The starting design is a 66-residue minibinder for a NIPSNAP family protein from Pseudomonas. It sits on the target with a short strand and two helices.

Target sequence: MITCHVKYVIDPYQVAAFERYSRQWIGIVTRLGGYHHGYFLPAEGANNIAYCMFSFASLADYERYRQQSAQDAECVGLVEEATELKFIVSYERSFLRPVLE

Starting design: NNFSSTMSPEMQEFALMMVRILRERRERRERARAQGELSEEEEEEFEEEEKEDAEITLMLMDMLGH

Backbone model:
């Protein structure tokens, strides 16, 4: 099992747009064979940092999900919207080995 | 795989141009298909264009941390 962890720097004036994006992306990962652990948005402290984590059985399954996403109408729309609105300023993505017990 | 990214103004401009191209190509294909008169060759051309568009979408996903 592999866990994709992403730390985002987001536009603090567009947190609502990022939240809508996040909700839809949880559904996409789930229907494309992943397990989404959730998005985590600013509450206390920094107002522009968010995180998400989701897992696949392997990196090969993750890459298959990326290819499927690129052909998925819902994903394409989300990617285009995020590109236009620019609510994601930067990110750090890591692939982690989970320890769940 | 991009492990981190900050978009420069030039990358942002390029990404927006790519979004415009993707939308124009998709709308053109949708209009043509709605008319129902495409030849087999024309359908194959659209399918190849859709593969190219998916590659562009993957690039945009990398810029967004996917």
């Amino acid at each position: 099992m592999i866990t994709c962890h992403v730390k985002y720097v987001i536009d603090p004036y567009q947190v609502a747009a990022f939240e809508r994006y996040s909700r839809q992306w949880i559904g996409i990962v789930t229907r494309l064979g992943g397990y989404h652990h959730g998005y985590f948005l600013p509450a206390e402290g920094a107002n522009n940092i968010a995180y998400c984590m989701f897992s696949f059985a392997s990196l090969a399954d993750y890459e298959r999900y990326r290819q499927q996403s690129a052909q998925d109408a819902e994903c394409v729309g989300l990617v285009e919207e995020a590109t236009e609105l620019k609510f994601i300023v930067s990110y750090e993505r890591s692939f982690l080995r989970p320890v769940l017990e | 795989n991009n492990f981190s990214s900050t978009m420069s103004p030039e990358m942002q401009e390029f990404a927006l141009m790519m979004v415009r191209i993707l939308r124009e190509r998709r709308e053109r294909r949708e209009r043509a298909r709605a008319q129902g008169e495409l030849s087999e060759e024309e359908e194959e051309e659209f399918e190849e264009e859709e593969k190219e568009d998916a590659e562009i979408t993957l690039m945009l996903m990398d810029m967004l941390g996917h």

Every structure and outcome here is a computed view of the interface, not a laboratory measurement.

The binder's N-terminal backbone pairs with a target strand at Tyr91 and Arg93. Its first helix presents Arg23 and Arg26 to the target's acidic Glu80/Glu84 patch. The second helix covers target Ala70, Val79 and Ile88, and the binder's last residue, His66, reaches target Tyr21 and Trp25. Each mutant is compared with the parent sequence, the best design so far. Edits always name binder residues.

## Mutant 1

With Phe3→Met, Leu58→Ile and His66→Tyr, predicted affinity falls. Met3 keeps the strand pairing but loses the packing against target Phe95, and Ile58 lets go of target Arg66. These losses probably outweigh the new contact between binder Tyr66 and the ring of target Tyr21.

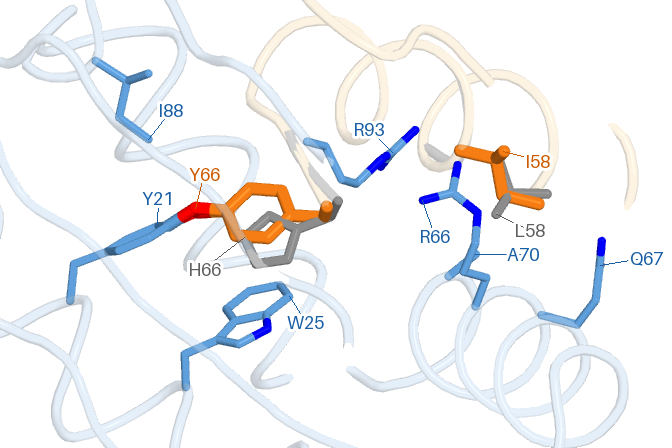
His66→Tyr and Leu58→Ile near target Tyr21, Trp25 and Arg66, with old side chains gray, new ones orange and target residues blue. Here and below, any dashes link polar atoms that lie close in one sampled model; the text goes by what most predictions agree on, which may be fewer bonds.

## Mutant 2

Phe3→Lys, Val19→Tyr and Gly65→Tyr lower predicted affinity sharply. Position 3 again loses target Phe95, while Tyr19 trades target Thr83 and Glu84 for Val76. Tyr65 finds new packing around target Ile88, but its bulk may strain a loop that held glycine.

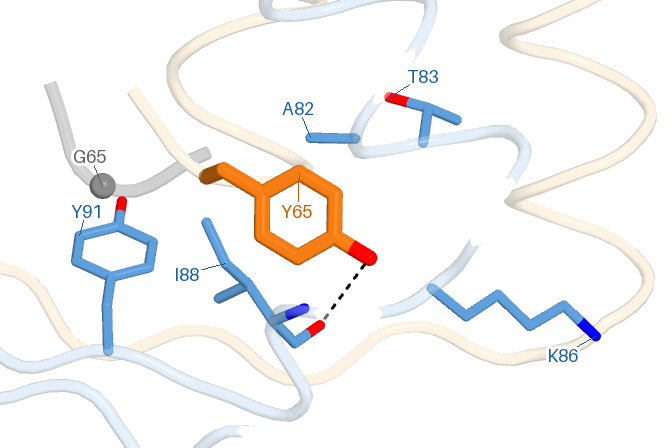
Gly65→Tyr beside target Ala82, Thr83 and Ile88, with the old binder overlaid on the new pose.

## Mutant 3

After Val19→Phe, Arg23→Asp and Leu58→Lys, predicted affinity falls. Asp23 replaces salt bridges to target Glu80 and Glu84 with a like charge beside Glu80, and binder Arg26 loses its bridge too. Repulsion plausibly costs more than Lys58 gains by hydrogen bonding to target Gln67.

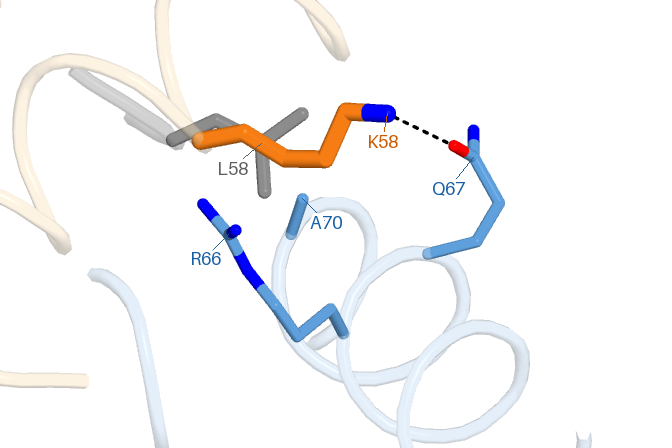
Leu58→Lys near target Arg66, Gln67 and Ala70.

## Mutant 4

Ser5→Tyr, Leu16→Gln and Met61→Val bring a large fall in predicted affinity. Met61 spanned target Ser69, Ala70 and Val79, whereas the shorter valine scarcely reaches the surface. That gap is a likely cause, since Tyr5 keeps the old contacts and Gln16 adds hydrogen bonds to the target backbone.

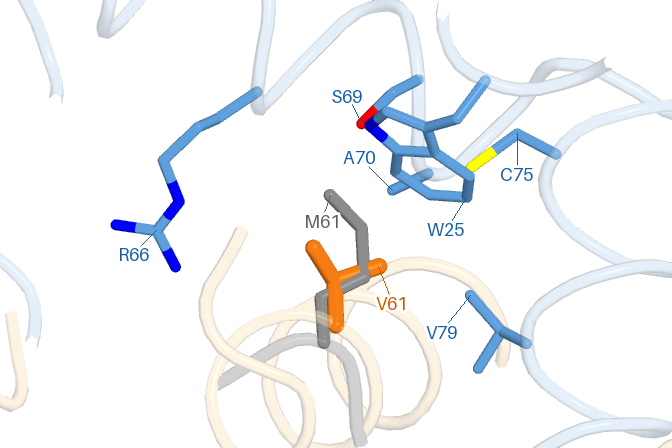
Met61→Val facing target Ser69, Ala70 and Val79.

## Mutant 5

This mutant combines Ser4→Asp, Ser5→Thr and Leu64→Phe, and predicted affinity falls steeply. Asp4 loses the packing against target Glu92, perhaps through repulsion, and Phe64 exchanges target Val79 for Thr83. An added hydrogen bond from Thr5 to target Tyr91 apparently cannot compensate.

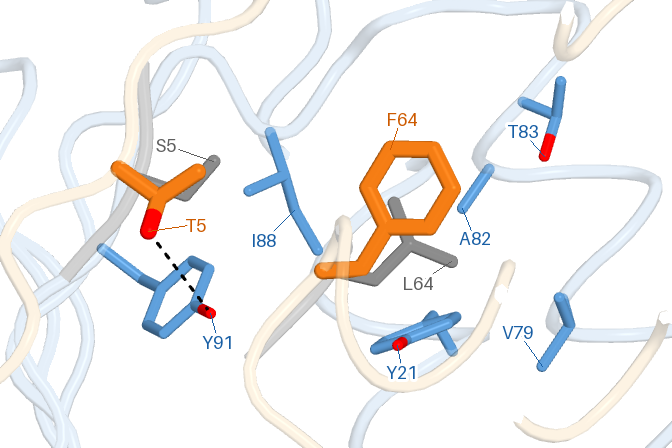
Leu64→Phe and Ser5→Thr with target Val79, Ile88 and Tyr91.

## Mutant 6

With Asn2→Pro, Ser5→Gly and His66→Gln, predicted affinity rises. Gln66 retains the hydrogen bond to target Tyr21, now lies against that ring, and also bonds to target Tyr8. A flexible amide, both donor and acceptor, seems suited to these hydroxyls.

Pro2 and Gly5 each lose some contact with target Tyr91, but the strand pairing extends, joining binder Met7 to target Val89. No edit can be credited alone, and all three enter the parent sequence.

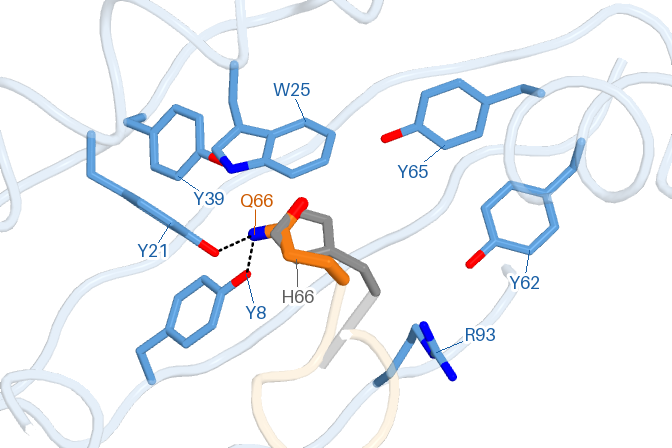
His66→Gln among target Tyr8, Tyr21 and Trp25.

## Mutant 7

Pro2→Lys, Val19→Tyr and Met61→Trp make predicted affinity fall. Positions 2 and 19 keep their contacts, and Trp61 additionally reaches target Cys75, Val76 and Val79. However, binder Met7 loses its strand pairing and Arg23 its bridge to target Glu84, suggesting that the larger rings shift the binder.

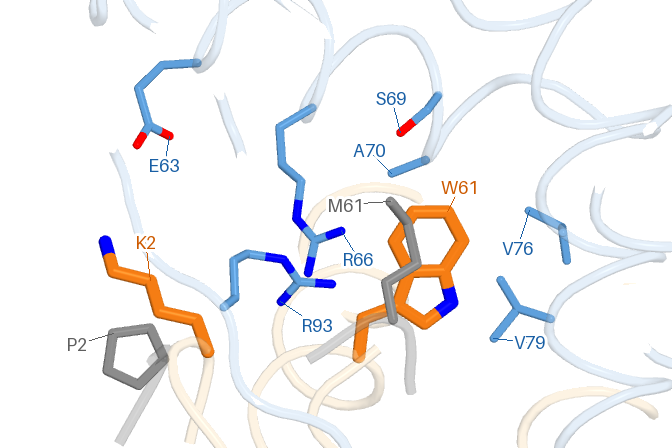
Met61→Trp and Pro2→Lys near target Ser69, Val76, Val79 and Arg93.

## Mutant 8

When Phe3→Tyr, Gln12→Arg and Asp62→Lys are combined, predicted affinity falls. Tyr3 preserves the old contacts, while Arg12 loses a hydrogen bond to target Thr83. The likelier cost is the charge reversal, which removes the salt bridges that Asp62 made with target Arg66 and Arg93.

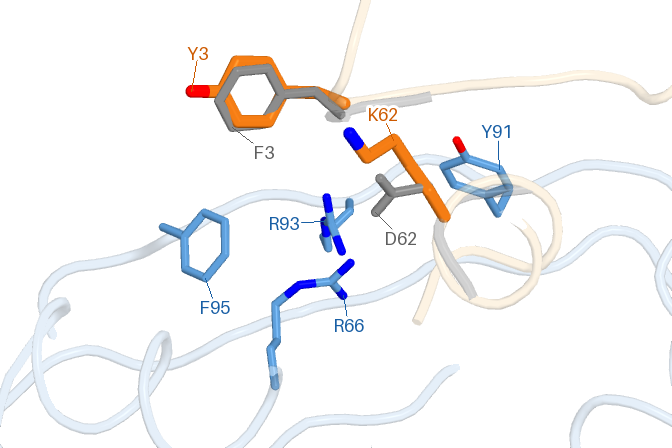
Phe3→Tyr and Asp62→Lys with target Arg66, Arg93 and Phe95.

## Mutant 9

Ala15→Gly, Thr57→Val and Met59→Arg raise predicted affinity. Valine replaces threonine's hydroxyl with a methyl group, keeping target Ala70 and adding Val76, so a better nonpolar match may be responsible. Position 15 still only grazes target Thr83, and position 59 has no lasting target contact, though either could act indirectly. All three edits join the parent sequence.

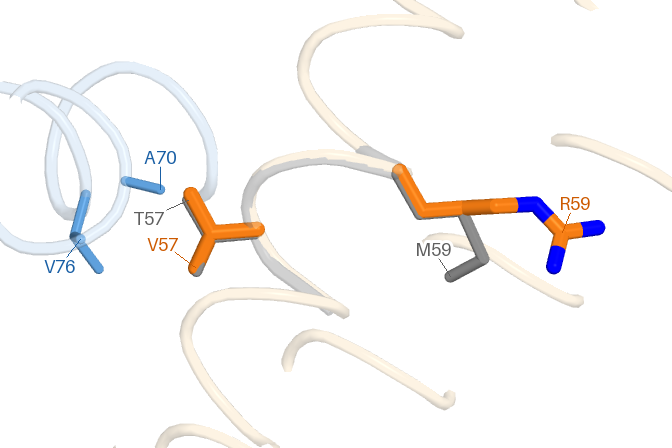
Thr57→Val and Met59→Arg, shown with target Ala70 and Val76.

## Mutant 10

Following Leu22→Phe, Leu58→Phe and Gln66→Asn, predicted affinity falls sharply. The shorter Asn66 keeps its hydrogen bonds but no longer rests against target Tyr21. Phe58 gains contact with target Gln67, and Phe22 stays peripheral. These modest changes do not fully explain so large a fall.

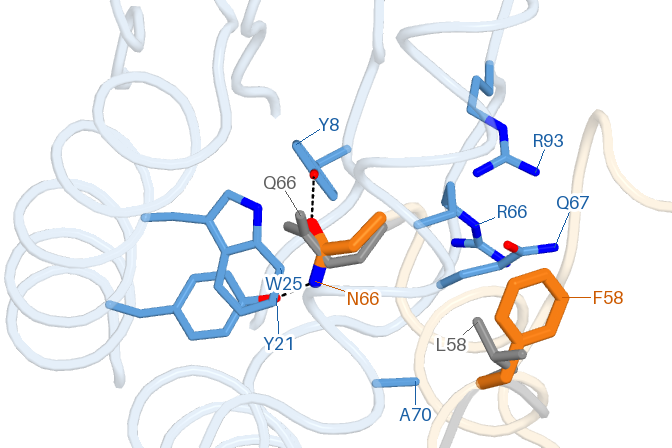
Gln66→Asn and Leu58→Phe near target Tyr8, Tyr21 and Gln67.

## Mutant 11

Phe3→Tyr, Glu43→Arg and Ile56→Leu leave predicted affinity about level, so the parent sequence stays. Tyrosine meets target Phe95 as phenylalanine did, and positions 43 and 56 have no steady target partner before or after.

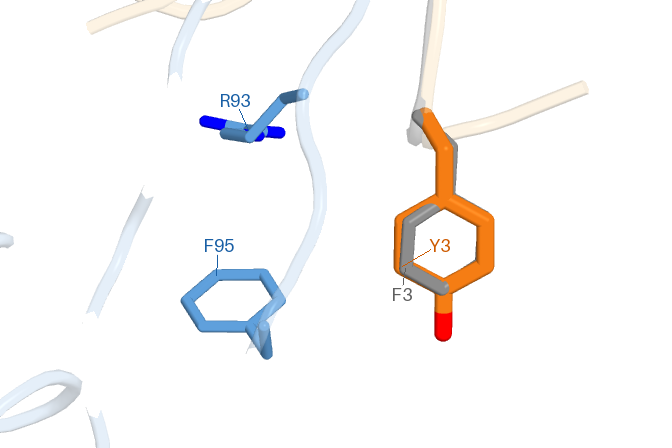
Phe3→Tyr beside target Arg93 and Phe95.

## Mutant 12

With Phe3→Tyr, Gln12→Glu and Glu30→Ala, predicted affinity holds steady, and the edits are not kept. Glu12 still lies against target Lys86 but cannot donate glutamine's hydrogen bond to the target Thr83 backbone, which suggests that bond is dispensable. Position 30 remains outside the interface.

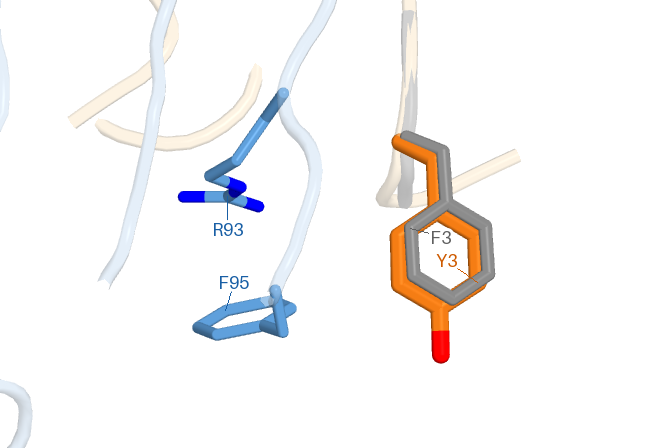
Phe3→Tyr with target Arg93 and Phe95.

## Mutant 13

Phe3→Tyr and Gln12→Glu return with Lys51→Glu, and predicted affinity is essentially unchanged. The repeated edits behave as before. Position 51 has no stable target contact, which probably explains why its charge can be reversed. The parent sequence stands.

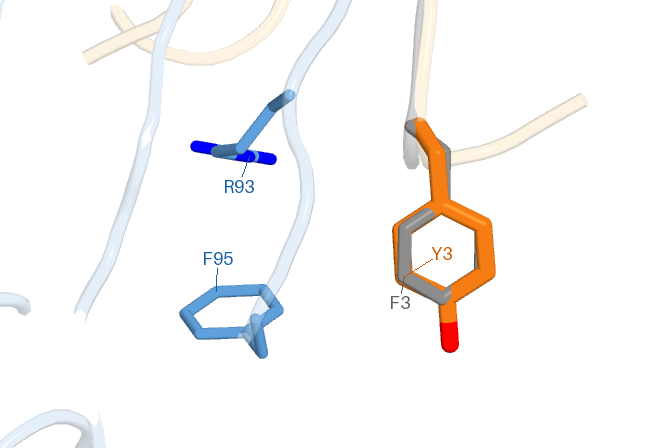
Phe3→Tyr near target Arg93 and Phe95.

## Mutant 14

Leu22→Phe, Val57→Ile and Leu64→Met produce a steep fall in predicted affinity. Positions 22 and 57 keep their contacts, and Met64 adds target Thr83. The backbone bond to target Tyr8 moves from binder Gly65 to Met64, and Gln66 loses its packing against target Tyr21. A displaced binder tail is one possible explanation.

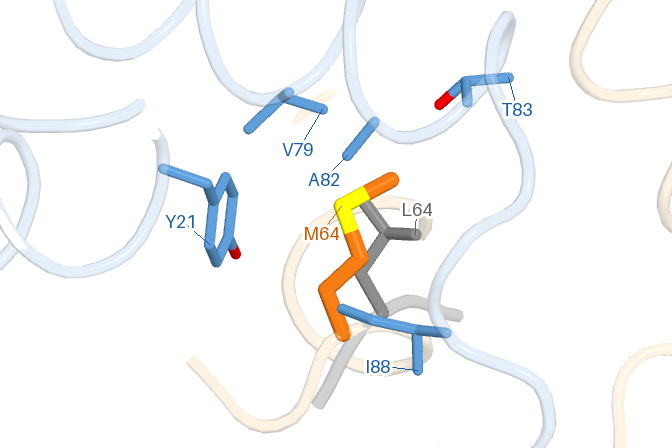
Leu64→Met among target Val79, Ala82, Thr83 and Ile88.

## Mutant 15

After Val57→Glu, Leu60→Ala and Met63→Glu, predicted affinity falls a long way. Glu57 sets a charge against nonpolar target Ala70 and Val76, and Ala60 is too short to cover target Val79 as leucine did. Both plausibly weaken the hydrophobic interface, while position 63 remains marginal.

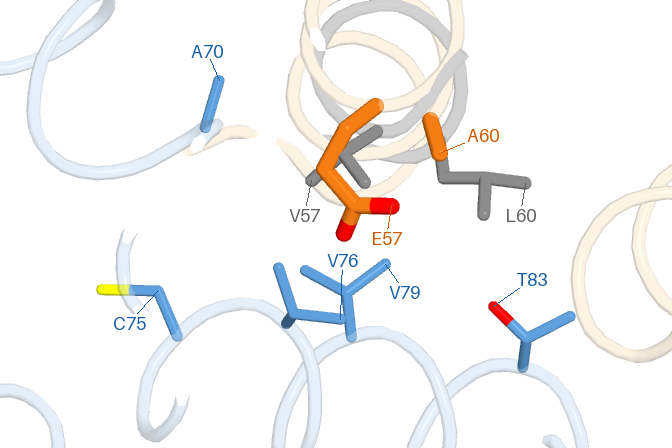
Val57→Glu and Leu60→Ala facing target Ala70, Val76 and Val79.

## Mutant 16

Together, Leu58→Val, Leu60→Ala and Met61→Lys lower predicted affinity greatly. Val58 only brushes target Arg66 and Ala70, and Ala60 again withdraws from target Val79. Lys61 hydrogen bonds to target Ser69 but lies against target Trp25 and Val79, probably poor surroundings for a charge.

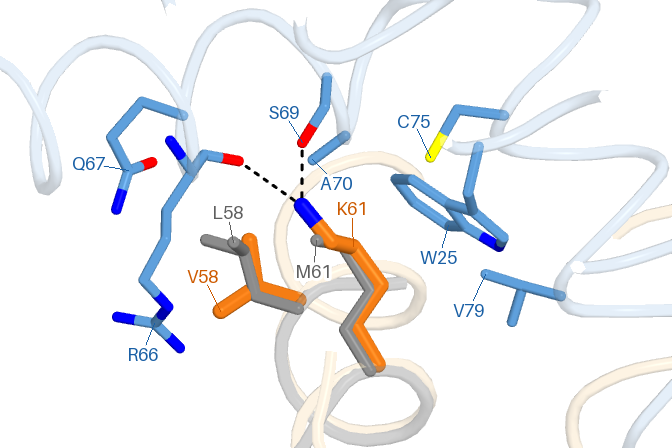
Met61→Lys and Leu58→Val near target Trp25, Arg66, Ser69 and Val79.

## Mutant 17

With Met7→Gln, Leu16→Tyr and Val57→Leu, predicted affinity falls. Gln7 keeps the backbone pairing, and Leu57 adds target Val79. However, Tyr16 loses the packing against target Glu84, and binder Gly65 its bond to target Tyr8. The contacts single out no clear cause.

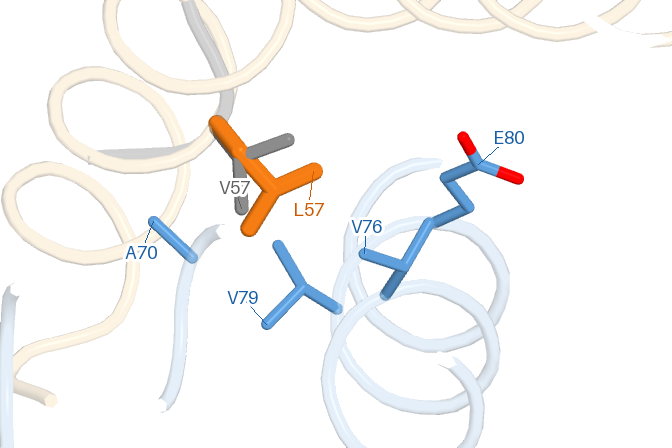
Val57→Leu beside target Ala70, Val76 and Val79.

## What this target wants

The best design overall is mutant 9, whose predicted affinity exceeds the starting design's and whose interface is modelled with confidence. It carries Asn2→Pro, Ser5→Gly, Ala15→Gly, Thr57→Val, Met59→Arg and His66→Gln.

Final sequence: NPFSGTMSPEMQEFGLMMVRILRERRERRERARAQGELSEEEEEEFEEEEKEDAEIVLRLMDMLGQ

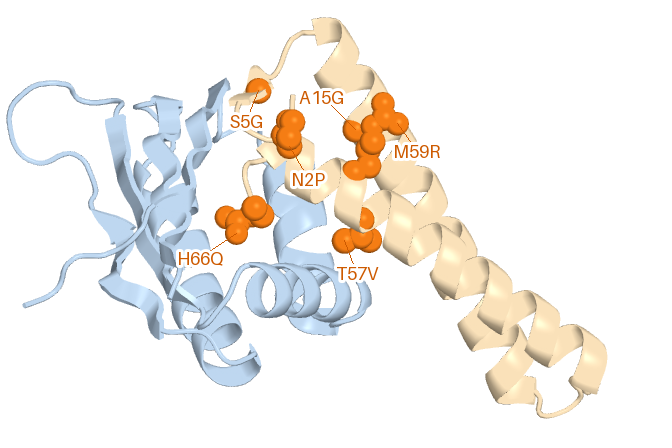
The final complex, with the target pale blue, the binder pale orange and side chains that differ from the start as orange spheres.

Because edits came in groups, preferences at single positions are inferences. The predictions favor a binder backbone paired with target Val89, Tyr91 and Arg93, with phenylalanine or tyrosine at position 3 against target Phe95. They favor nonpolar Val57, Leu58, Leu60, Met61 and Leu64 on the binder, covering the target surface around Ala70, Val76, Val79 and Ile88. They also favor complementary charges: binder Arg23 and Arg26 at the target's Glu80/Glu84 patch, and binder Asp62 beside target Arg66 and Arg93. At binder position 66, glutamine appears to have the right reach for target Tyr8, Tyr21 and Trp25.

The predictions disfavor reversing those paired charges, removing the ring at position 3, and shortening or charging the second helix's nonpolar face. Extra bulk at binder positions 19, 61, 64 and 65 also calls for caution, since new local contacts repeatedly come with losses elsewhere.